Researcher: The target is a YopX family protein from Campylobacter concisus: MRPLKYRAYIKEYDKIIDVDRLGLNWDGSVQEIIVSEKELEGKDEWTDFQAGQFVLMELTNYLDDNENEIYSGQIIECGVKDNVKVFQGFKAVVVWGNTYKTYGIEHPTEGFCPLWHLCGFKIIGSIYQDKELLNG

The starting nanobody, numbered sequentially along its chain, is: QVQLVESGGGMVQPGGSLRLSCAASGFTFSDYFMSWVRRAPGKGPEWVSYIYVDLGVEIYADSVKGRFTISRDNAKNTLYLQMNSLKPEDTALYYCARREDTDEVDRLYWGQGTQVTVSS

Here is the predicted structure of the unmutated complex.
């Protein structure tokens, strides 16, 4: 069984932090998260946030060039596969693809491209804090 | 049945502005990435801009960055393209397109286009 891991963008703090626990509703939606205040205020305590206060970022199970785990909502700079030069240096948000049922990126001319089609990723930010990276 | 209807094109002088609209029907508009594509005389289609479903993200071709603004109104099922500082090279037939997250036939759903002509 692969591990389930989440990070969250916390709107009030404008920070992305690791999620320690999820509180689920019966329909499987996430009502609550519990996070360490160490990332928020440098304290060895935990606090909770309720639905509406955060945006979840799901582990994709792919790594960037520095072996960092990639999460949904992050912005990556794509590398090159042998015959796919149009992706070299392209910056995109990691999103869920409904047809492929996997994480990937949307490219203006190539459409949706699953992450398993690409290599040489580098995490450069997130849509929540670094939106301007997508347009320079 | 999917329909996309573009409007708002016309003739303008260089430096002028136009706002294109695309009325969408026959699908859940808010579930799809949407884009603008243009076709200049004698050329193939050129991607202009696209907008993500839920992230408030707008992406532009280098040739239009800083001059064009894509937006959507999901309550009205309408896609927009605000075009400022227009140049003669922006002359083209502009199409609204619904993007599919597949590499097969994602170009089947686009309108008949609206003509933009920029000339002195």
């Amino acid at each position: 069984m692969r591990p389930l891991k989440y990070r969250a963008y916390i709107k009030e703090y404008d920070k992305i932090i690791d999620v320690d626990r999820l509180g689920l509703n019966w329909d499987g939606s996430v009502q609550e998260i519990i996070v360490s205040e160490k990332e928020l205020e440098g304290k060895d305590e935990w606090t909770d946030f309720q639905a509406g206060q955060f945006v979840l970022m799901e582990l994709t199970n792919y790594l960037d060039d520095n072996e960092n785990e990639i999460y949904s909502g992050q912005i990556i700079e794509c590398g090159v596969k042998d015959n796919v030069k149009v992706f070299q240096g392209f910056k995109a948000v990691v999103v869920w693809g409904n047809t492929y049922k996997t994480y990937g990126i949307e490219h203006p001319t190539e459409g949706f491209c699953p992450l398993w089609h690409l290599c040489g990723f580098k995490i450069i930010g997130s849509i929540y804090q670094d939106k301007e990276l997508l347009n320079g | 049945q999917v329909q996309l209807v573009e409007s708002g094109g016309g003739m303008v002088q260089p430096g002028g502005s136009l706002r294109l609209s695309c009325a969408a029907s026959g699908f859940t508009f808010s579930d799809y990435f949407m884009s603008w594509v243009r076709r200049a005389p004698g050329k193939g289609p050129e991607w202009v801009s696209y907008i993500y479903v839920d992230l408030g993200v707008e992406i532009y071709a280098d040739s239009v960055k800083g001059r064009f603004t894509i937006s959507r109104d999901n309550a009205k099922n309408t896609l927009y393209l605000q075009m400022n500082s227009l140049k003669p090279e922006d002359t083209a037939l502009y199409y609204c397109a619904r993007r599919e997250d597949t590499d097969e036939v994602d170009r089947l759903y686009w309108g008949q286009g609206t003509q933009v002509t920029v000339s002195s």

Modeller: All structures and binding outcomes here are computed predictions, untested by experiment.

Researcher: What happens with histidine in place of the binder's Tyr50 and glutamine in place of its Glu58?

Modeller: Tyr50 rests against target Glu106 and Pro108 and hydrogen-bonds to the Glu106 backbone. Glu58 forms a salt bridge with target Lys131, and its backbone bonds to Asn135. The variant is predicted to impair binding. It has no reliable pose, but the smaller ring and lost charge may both matter.

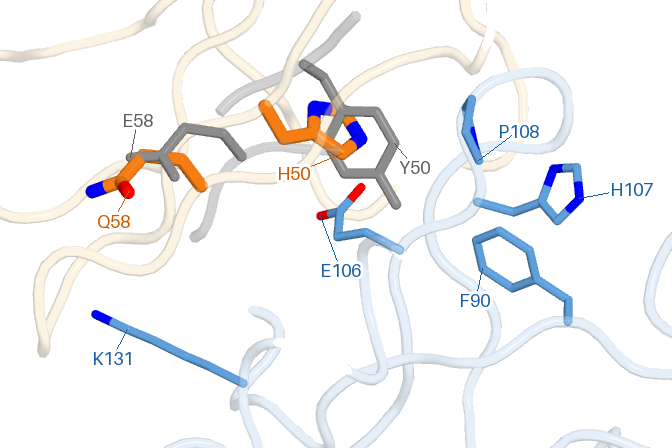
Histidine in place of Tyr50 and glutamine in place of Glu58, with old side chains gray, new ones orange, and target residues including Glu106, Pro108 and Lys131 blue. These views use one predicted model apiece and draw its polar contacts as dashes; the discussion ignores those that don't recur across predictions.

Researcher: And glycine in place of Tyr52, leucine in place of Glu58 and threonine in place of Arg99?

Modeller: Tyr52 covers target Val93 and Val95, and Glu58 pairs with Lys131. Arg99 pairs with target Glu106 and bonds to the backbone of His107 and Pro108. These changes are expected to reduce affinity. The binder's placement is uncertain, plausibly because a ring and both salt bridges go together.

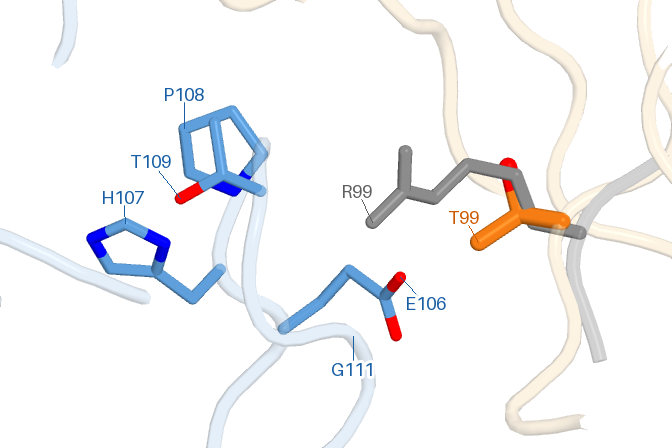
Threonine in place of Arg99, overlaid on the earlier pose beside target Glu106, His107 and Pro108.

Researcher: What about lysine in place of Gly56 and histidine in place of Ile59?

Modeller: Gly56 makes a backbone hydrogen bond to target Lys131, and Ile59 touches Leu134. The pair is predicted to impair binding, and no dependable complex emerges. Lysine might repel Lys131, while histidine may suit a hydrophobic neighbour less well.

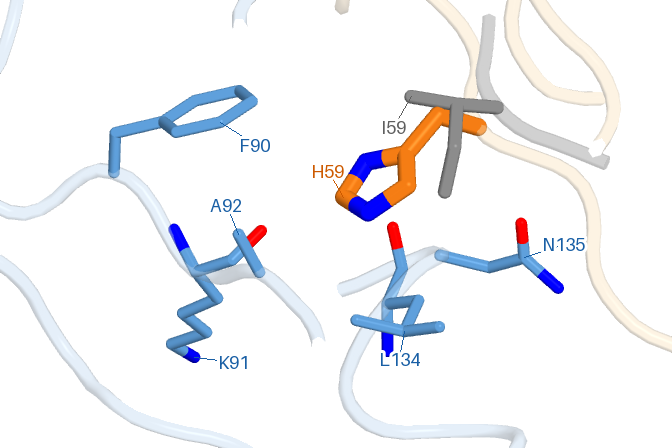
Histidine in place of Ile59, near target Phe90, Leu134 and Asn135.

Researcher: Asparagine in place of Tyr50, with threonine in place of Ile59?

Modeller: Tyr50 meets target Glu106 and Pro108, and Ile59 meets Leu134. This is expected to reduce affinity. The new contacts are unresolved, but smaller polar side chains probably cover the proline and leucine poorly.

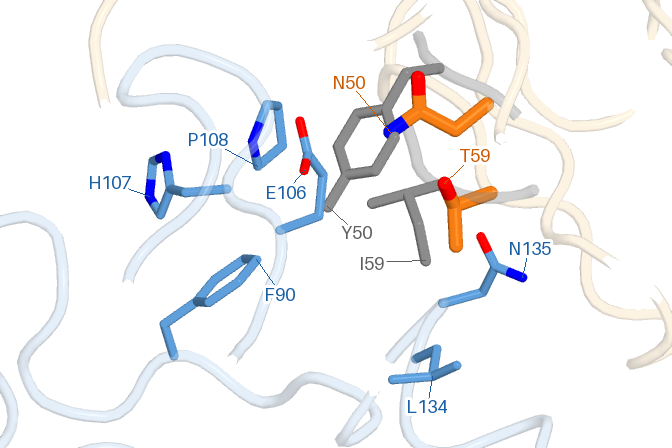
Asparagine in place of Tyr50 and threonine in place of Ile59, near target Glu106, Pro108 and Leu134.

Researcher: How does serine fare in place of both Thr102 and Asp103?

Modeller: In CDR3, Thr102 touches target Thr99 and Asp103 hydrogen-bonds to Tyr100. Predicted binding is about unchanged, so the starting design remains the running best. Both serines only graze target Tyr100, Glu110 and Phe112, suggesting that the original side chains contribute little.

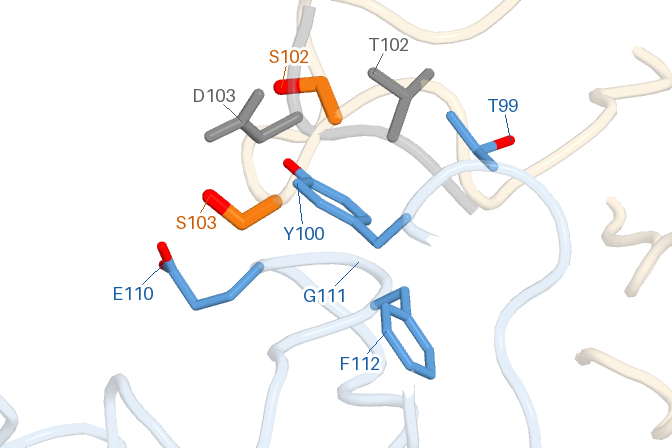
Serines in place of Thr102 and Asp103, near target Thr99, Tyr100 and Phe112.

Researcher: What of phenylalanine in place of Tyr52, tyrosine in place of Gly56 and phenylalanine in place of Asp101?

Modeller: Tyr52 contacts the target's valines, and Gly56 its Lys131. Asp101 nestles against target Gly97, Asn98, Thr99 and Phe112, hydrogen-bonding to Asn98 and Thr99. The combination is predicted to impair binding, with no trustworthy pose. One possible cause is that phenylalanine cannot reproduce aspartate's side-chain hydrogen bonds.

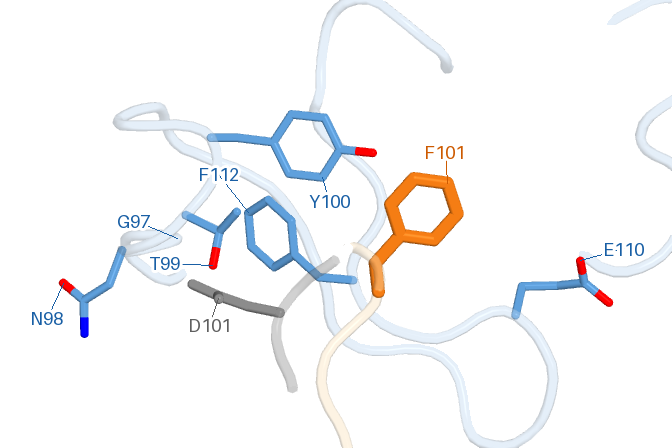
Phenylalanine in place of Asp101, overlaid on the earlier pose beside target Gly97, Asn98 and Thr99.

Researcher: And lysine in place of Asp54, with phenylalanine in place of Arg107?

Modeller: Neither original residue holds a steady target contact. The variant is predicted to improve binding greatly and becomes the running best. The new residues make no lasting contact either, though binder Arg99 gains packing against target Glu106 and Tyr52 loses it with Val93. The contacts do not explain so large a gain, and neither change can be credited alone.

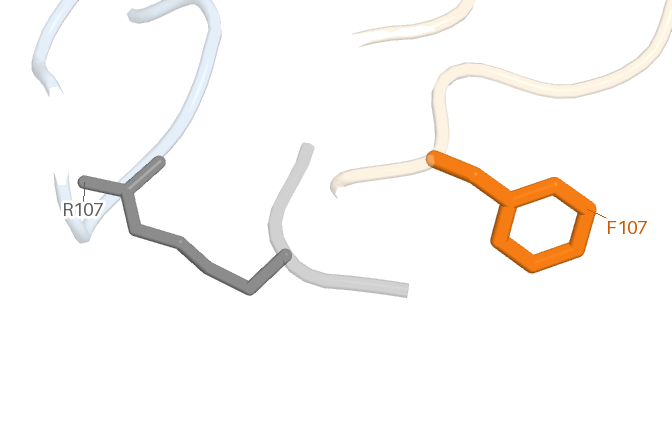
Phenylalanine in place of Arg107, with the old binder overlaid on the new pose and no target residue close enough to draw.

Researcher: From there, aspartate in place of Ser30, phenylalanine in place of Tyr52 and aspartate in place of Gly56?

Modeller: Ser30 has no stable partner, Tyr52 now lies against target Val95 and Glu106, and Gly56 just brushes Lys131. These changes are expected to reduce affinity. Asp30 stays free, Phe52 keeps only Val95, Asp56's backbone bonds to Lys131, and binder Val57 gains target Val93. The contacts offer no clear cause.

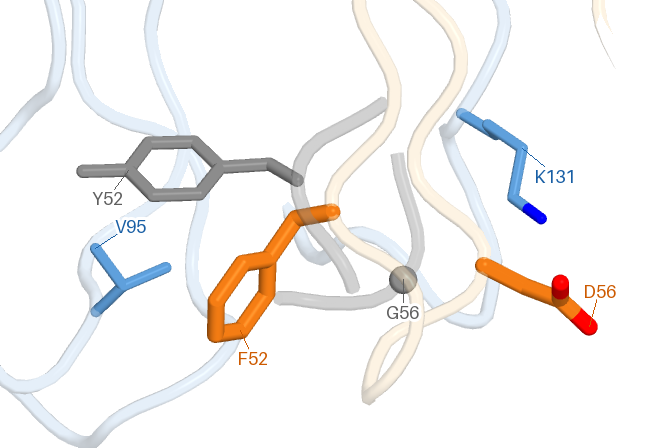
Phenylalanine in place of Tyr52 and aspartate in place of Gly56, near target Val95 and Lys131, with the old binder overlaid on the new pose.

Researcher: What about just phenylalanine in place of Tyr52 and aspartate in place of Gly56?

Modeller: The starting contacts are again target Val95, Glu106 and, faintly, Lys131. This pair is predicted to impair binding severely, and its pose is unreliable. Only Asp30 separates it from the previous variant, so that residue seems to soften the loss, for reasons the contacts do not reveal.

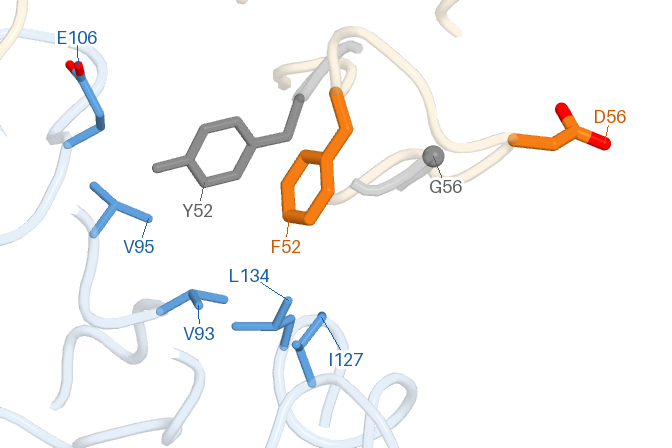
Phenylalanine in place of Tyr52 and aspartate in place of Gly56, overlaid on the earlier pose near target Val93, Val95 and Glu106.

Researcher: Aspartate in place of Tyr32, phenylalanine in place of Tyr52 and aspartate in place of Glu100?

Modeller: Of these, only Tyr52 steadily touches the target, at Val95 and Glu106. The variant is expected to enhance affinity, and all three changes carry forward. Phe52 keeps both contacts, while neither aspartate gains any. The hydroxyl appears dispensable here, but the source of the gain is unclear.

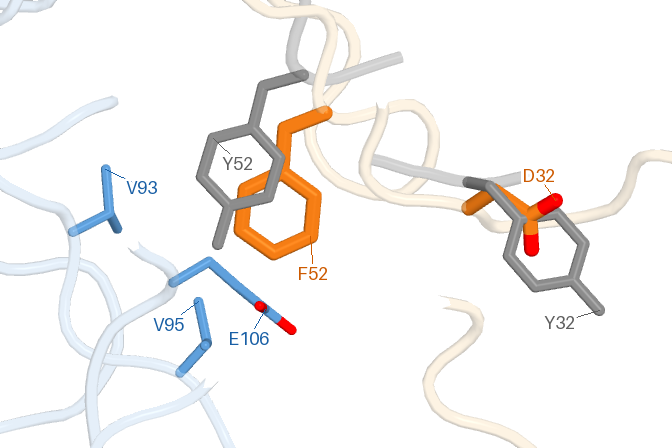
Phenylalanine in place of Tyr52 and aspartate in place of Tyr32, with target Val93, Val95 and Glu106.

Researcher: How about tyrosine in place of Phe33 and methionine in place of Leu55?

Modeller: Phe33 sits against target Glu106, His107 and Pro108, and Leu55 against Val93. The changes are expected to reduce affinity sharply. Without a credible pose, I can only suggest that the added hydroxyl or the longer, flexible methionine fits poorly.

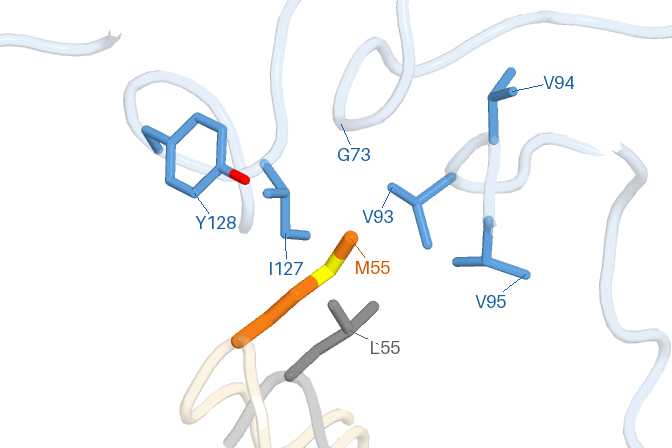
Methionine in place of Leu55, near target Val93, Val95 and Ile127.

Researcher: And tryptophan in place of Tyr50, with glutamine in place of Val105?

Modeller: Tyr50 now contacts target Phe90 and Pro108, and Val105's backbone bonds to Thr99. This is predicted to impair binding substantially. Both replacements keep those contacts, and binder Gly56 gains a backbone bond to target Lys131, so the contacts leave the loss unexplained.

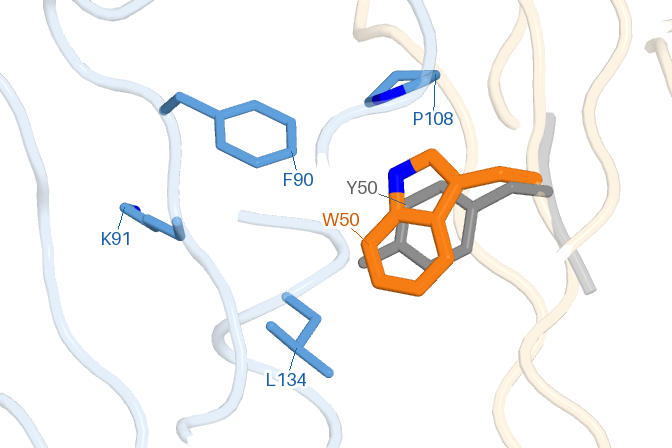
Tryptophan in place of Tyr50, near target Phe90 and Pro108.

Researcher: What does leucine do in place of both Phe33 and Asp101?

Modeller: Phe33 covers target Glu106 through Pro108. Asp101 touches target Gly97 and bonds to the Asn98 backbone, though it lies near the similarly charged Glu106. The variant is expected to reduce affinity greatly and cannot be placed with confidence. Losing the ring and the polar bond may outweigh any relief of repulsion.

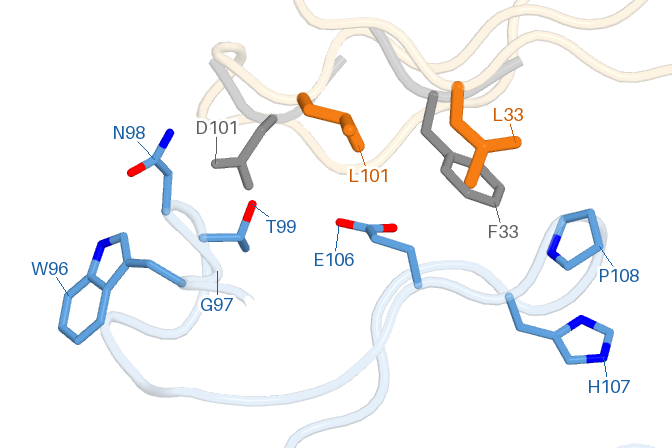
Leucines in place of Asp101 and Phe33, near target Asn98, Glu106 and Pro108.

Researcher: Arginine in place of Ser35, leucine in place of Phe52 and leucine in place of Ala97?

Modeller: Ser35 touches target Pro108 and bonds to its backbone, Phe52 meets Val95 and Glu106, and Ala97 has no steady contact. Together the changes are predicted to impair binding severely. Arg35 forms a salt bridge with target Glu106 and bonds to the His107 and Pro108 backbone, Leu52 shifts to Ile127, and Leu97 skims Pro108. However, binder Phe33 loses His107 and Pro108, and Trp47 loses target Phe90, so added bulk may disrupt the surrounding packing.

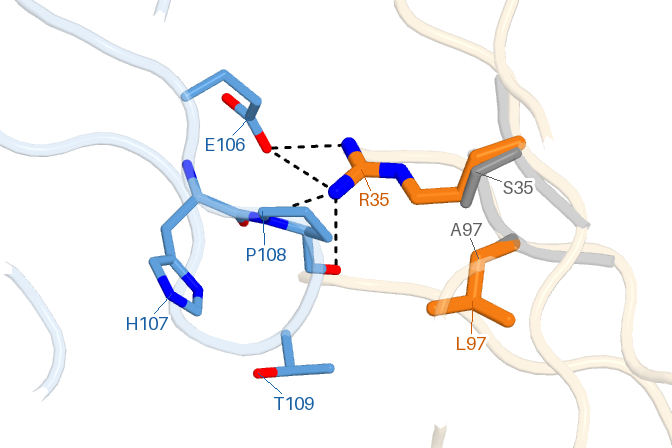
Arginine in place of Ser35 and leucine in place of Ala97, near target Glu106 through Thr109, with the old binder overlaid on the new pose.

Researcher: What about aspartate in place of Gly56 and arginine in place of Phe107?

Modeller: Gly56 lightly touches target Lys131, and Phe107 has no stable partner. The pair is predicted to improve binding and gives the new running best. Asp56's backbone bonds to Lys131, the restored Arg107 stays free, and a backbone bond to target Thr99 passes from binder Val105 to Asp101. An acid near lysine may help, but Asp56 also appears in variants that fare worse, so any benefit seems to depend on context.

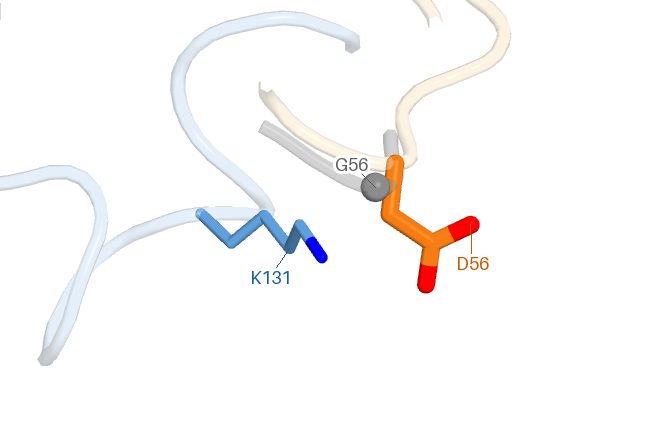
Aspartate in place of Gly56, beside target Lys131.

Researcher: And tyrosine in place of both Ser35 and Phe52?

Modeller: Ser35 rests on target Pro108, and Phe52 on Val95 and Glu106. This is expected to reduce affinity markedly. Tyr35 keeps Pro108 and bonds to Glu106, while Tyr52 keeps only Val95. Binder Tyr50 and Val57 gain contacts, but Phe33 loses target His107 and Pro108, and Val37 loses Thr109. Crowding at position 35 is again plausible.

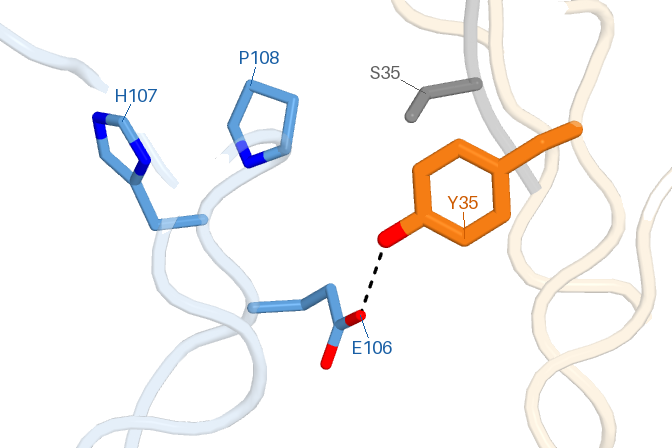
Tyrosine in place of Ser35, near target Glu106, His107 and Pro108.

Researcher: Phenylalanine in place of Tyr50, histidine in place of Phe52 and leucine in place of Val57?

Modeller: Tyr50 contacts target Phe90 and Pro108, Phe52 contacts Val95 and Glu106, and Val57 leans on Lys131. The variant is predicted to impair binding heavily, leaving no convincing pose. Histidine may be too polar for Val95, though any of the changes could contribute.

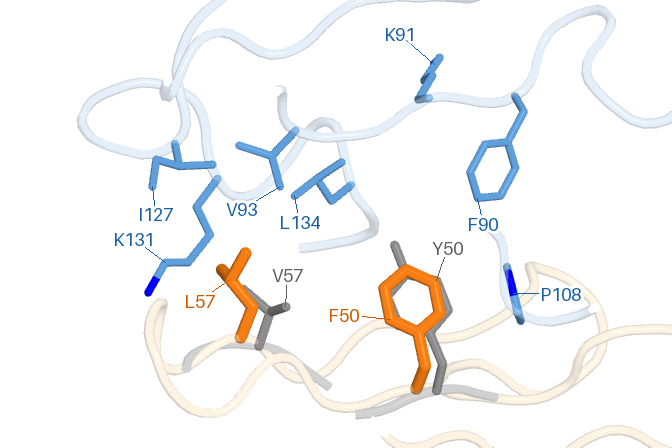
Leucine in place of Val57 and phenylalanine in place of Tyr50, near target Phe90, Pro108 and Lys131.

Researcher: How about valine in place of Ser35 and alanine in place of Asp101?

Modeller: Ser35 touches target Pro108, while Asp101 lies against Gly97 and hydrogen-bonds with Asn98 and Thr99. The changes are expected to reduce affinity greatly. Val35 retains Pro108, but Ala101 holds no steady contact. Binder Tyr50, Ile59 and Arg99 also lose target Phe90, Asn135 and Phe112, respectively. Losing the aspartate's bonds is a likely cause, although valine may share the blame.

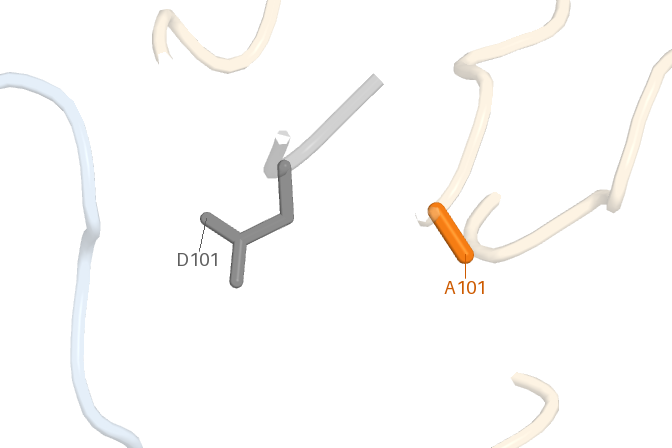
Alanine in place of Asp101, with the old binder overlaid on the new pose and no target residue close enough to draw.

Researcher: Which design is best overall?

Modeller: It carries Asp32, Phe52, Lys54, Asp56 and Asp100, a combination predicted to improve binding greatly over the start, with a confidently modelled interface. Its sequence is: QVQLVESGGGMVQPGGSLRLSCAASGFTFSDDFMSWVRRAPGKGPEWVSYIFVKLDVEIYADSVKGRFTISRDNAKNTLYLQMNSLKPEDTALYYCARRDDTDEVDRLYWGQGTQVTVSS

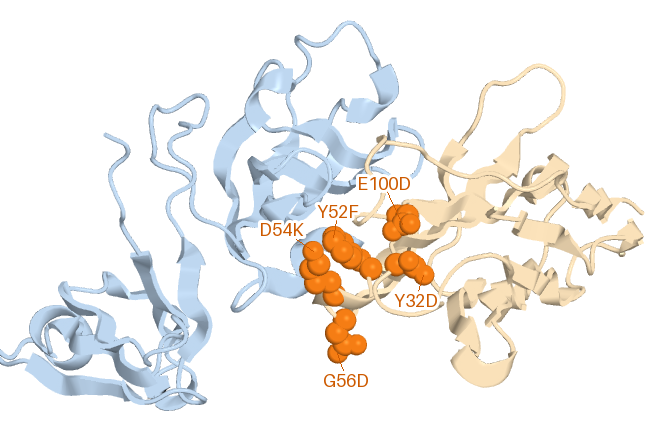
The final complex, with the target pale blue, the binder pale orange and side chains that differ from the start as orange spheres.

Researcher: What does this target want from a binder?

Modeller: The predictions favor aromatic packing around target Pro108 and Phe90, supplied by binder Phe33, Trp47 and Tyr50, with a small serine at 35. Hydrophobic Phe52 and Leu55 cover the target's Val93 and Val95 patch, Ile59 meets Leu134, and the binder's backbone at 56, 58 and 60 bonds to Lys131 or Asn135. In CDR3, they favor positive Arg99 against target Glu106 and short, polar Asp101 bonding to Asn98 and Thr99.

They disfavor variants with bulk at binder position 35, hydrophobic residues at 101, or replacements for Phe33 or Tyr50, even when new contacts appear. Because the changes come in groups, and the gains involve positions without steady target contacts, each preference remains an inference.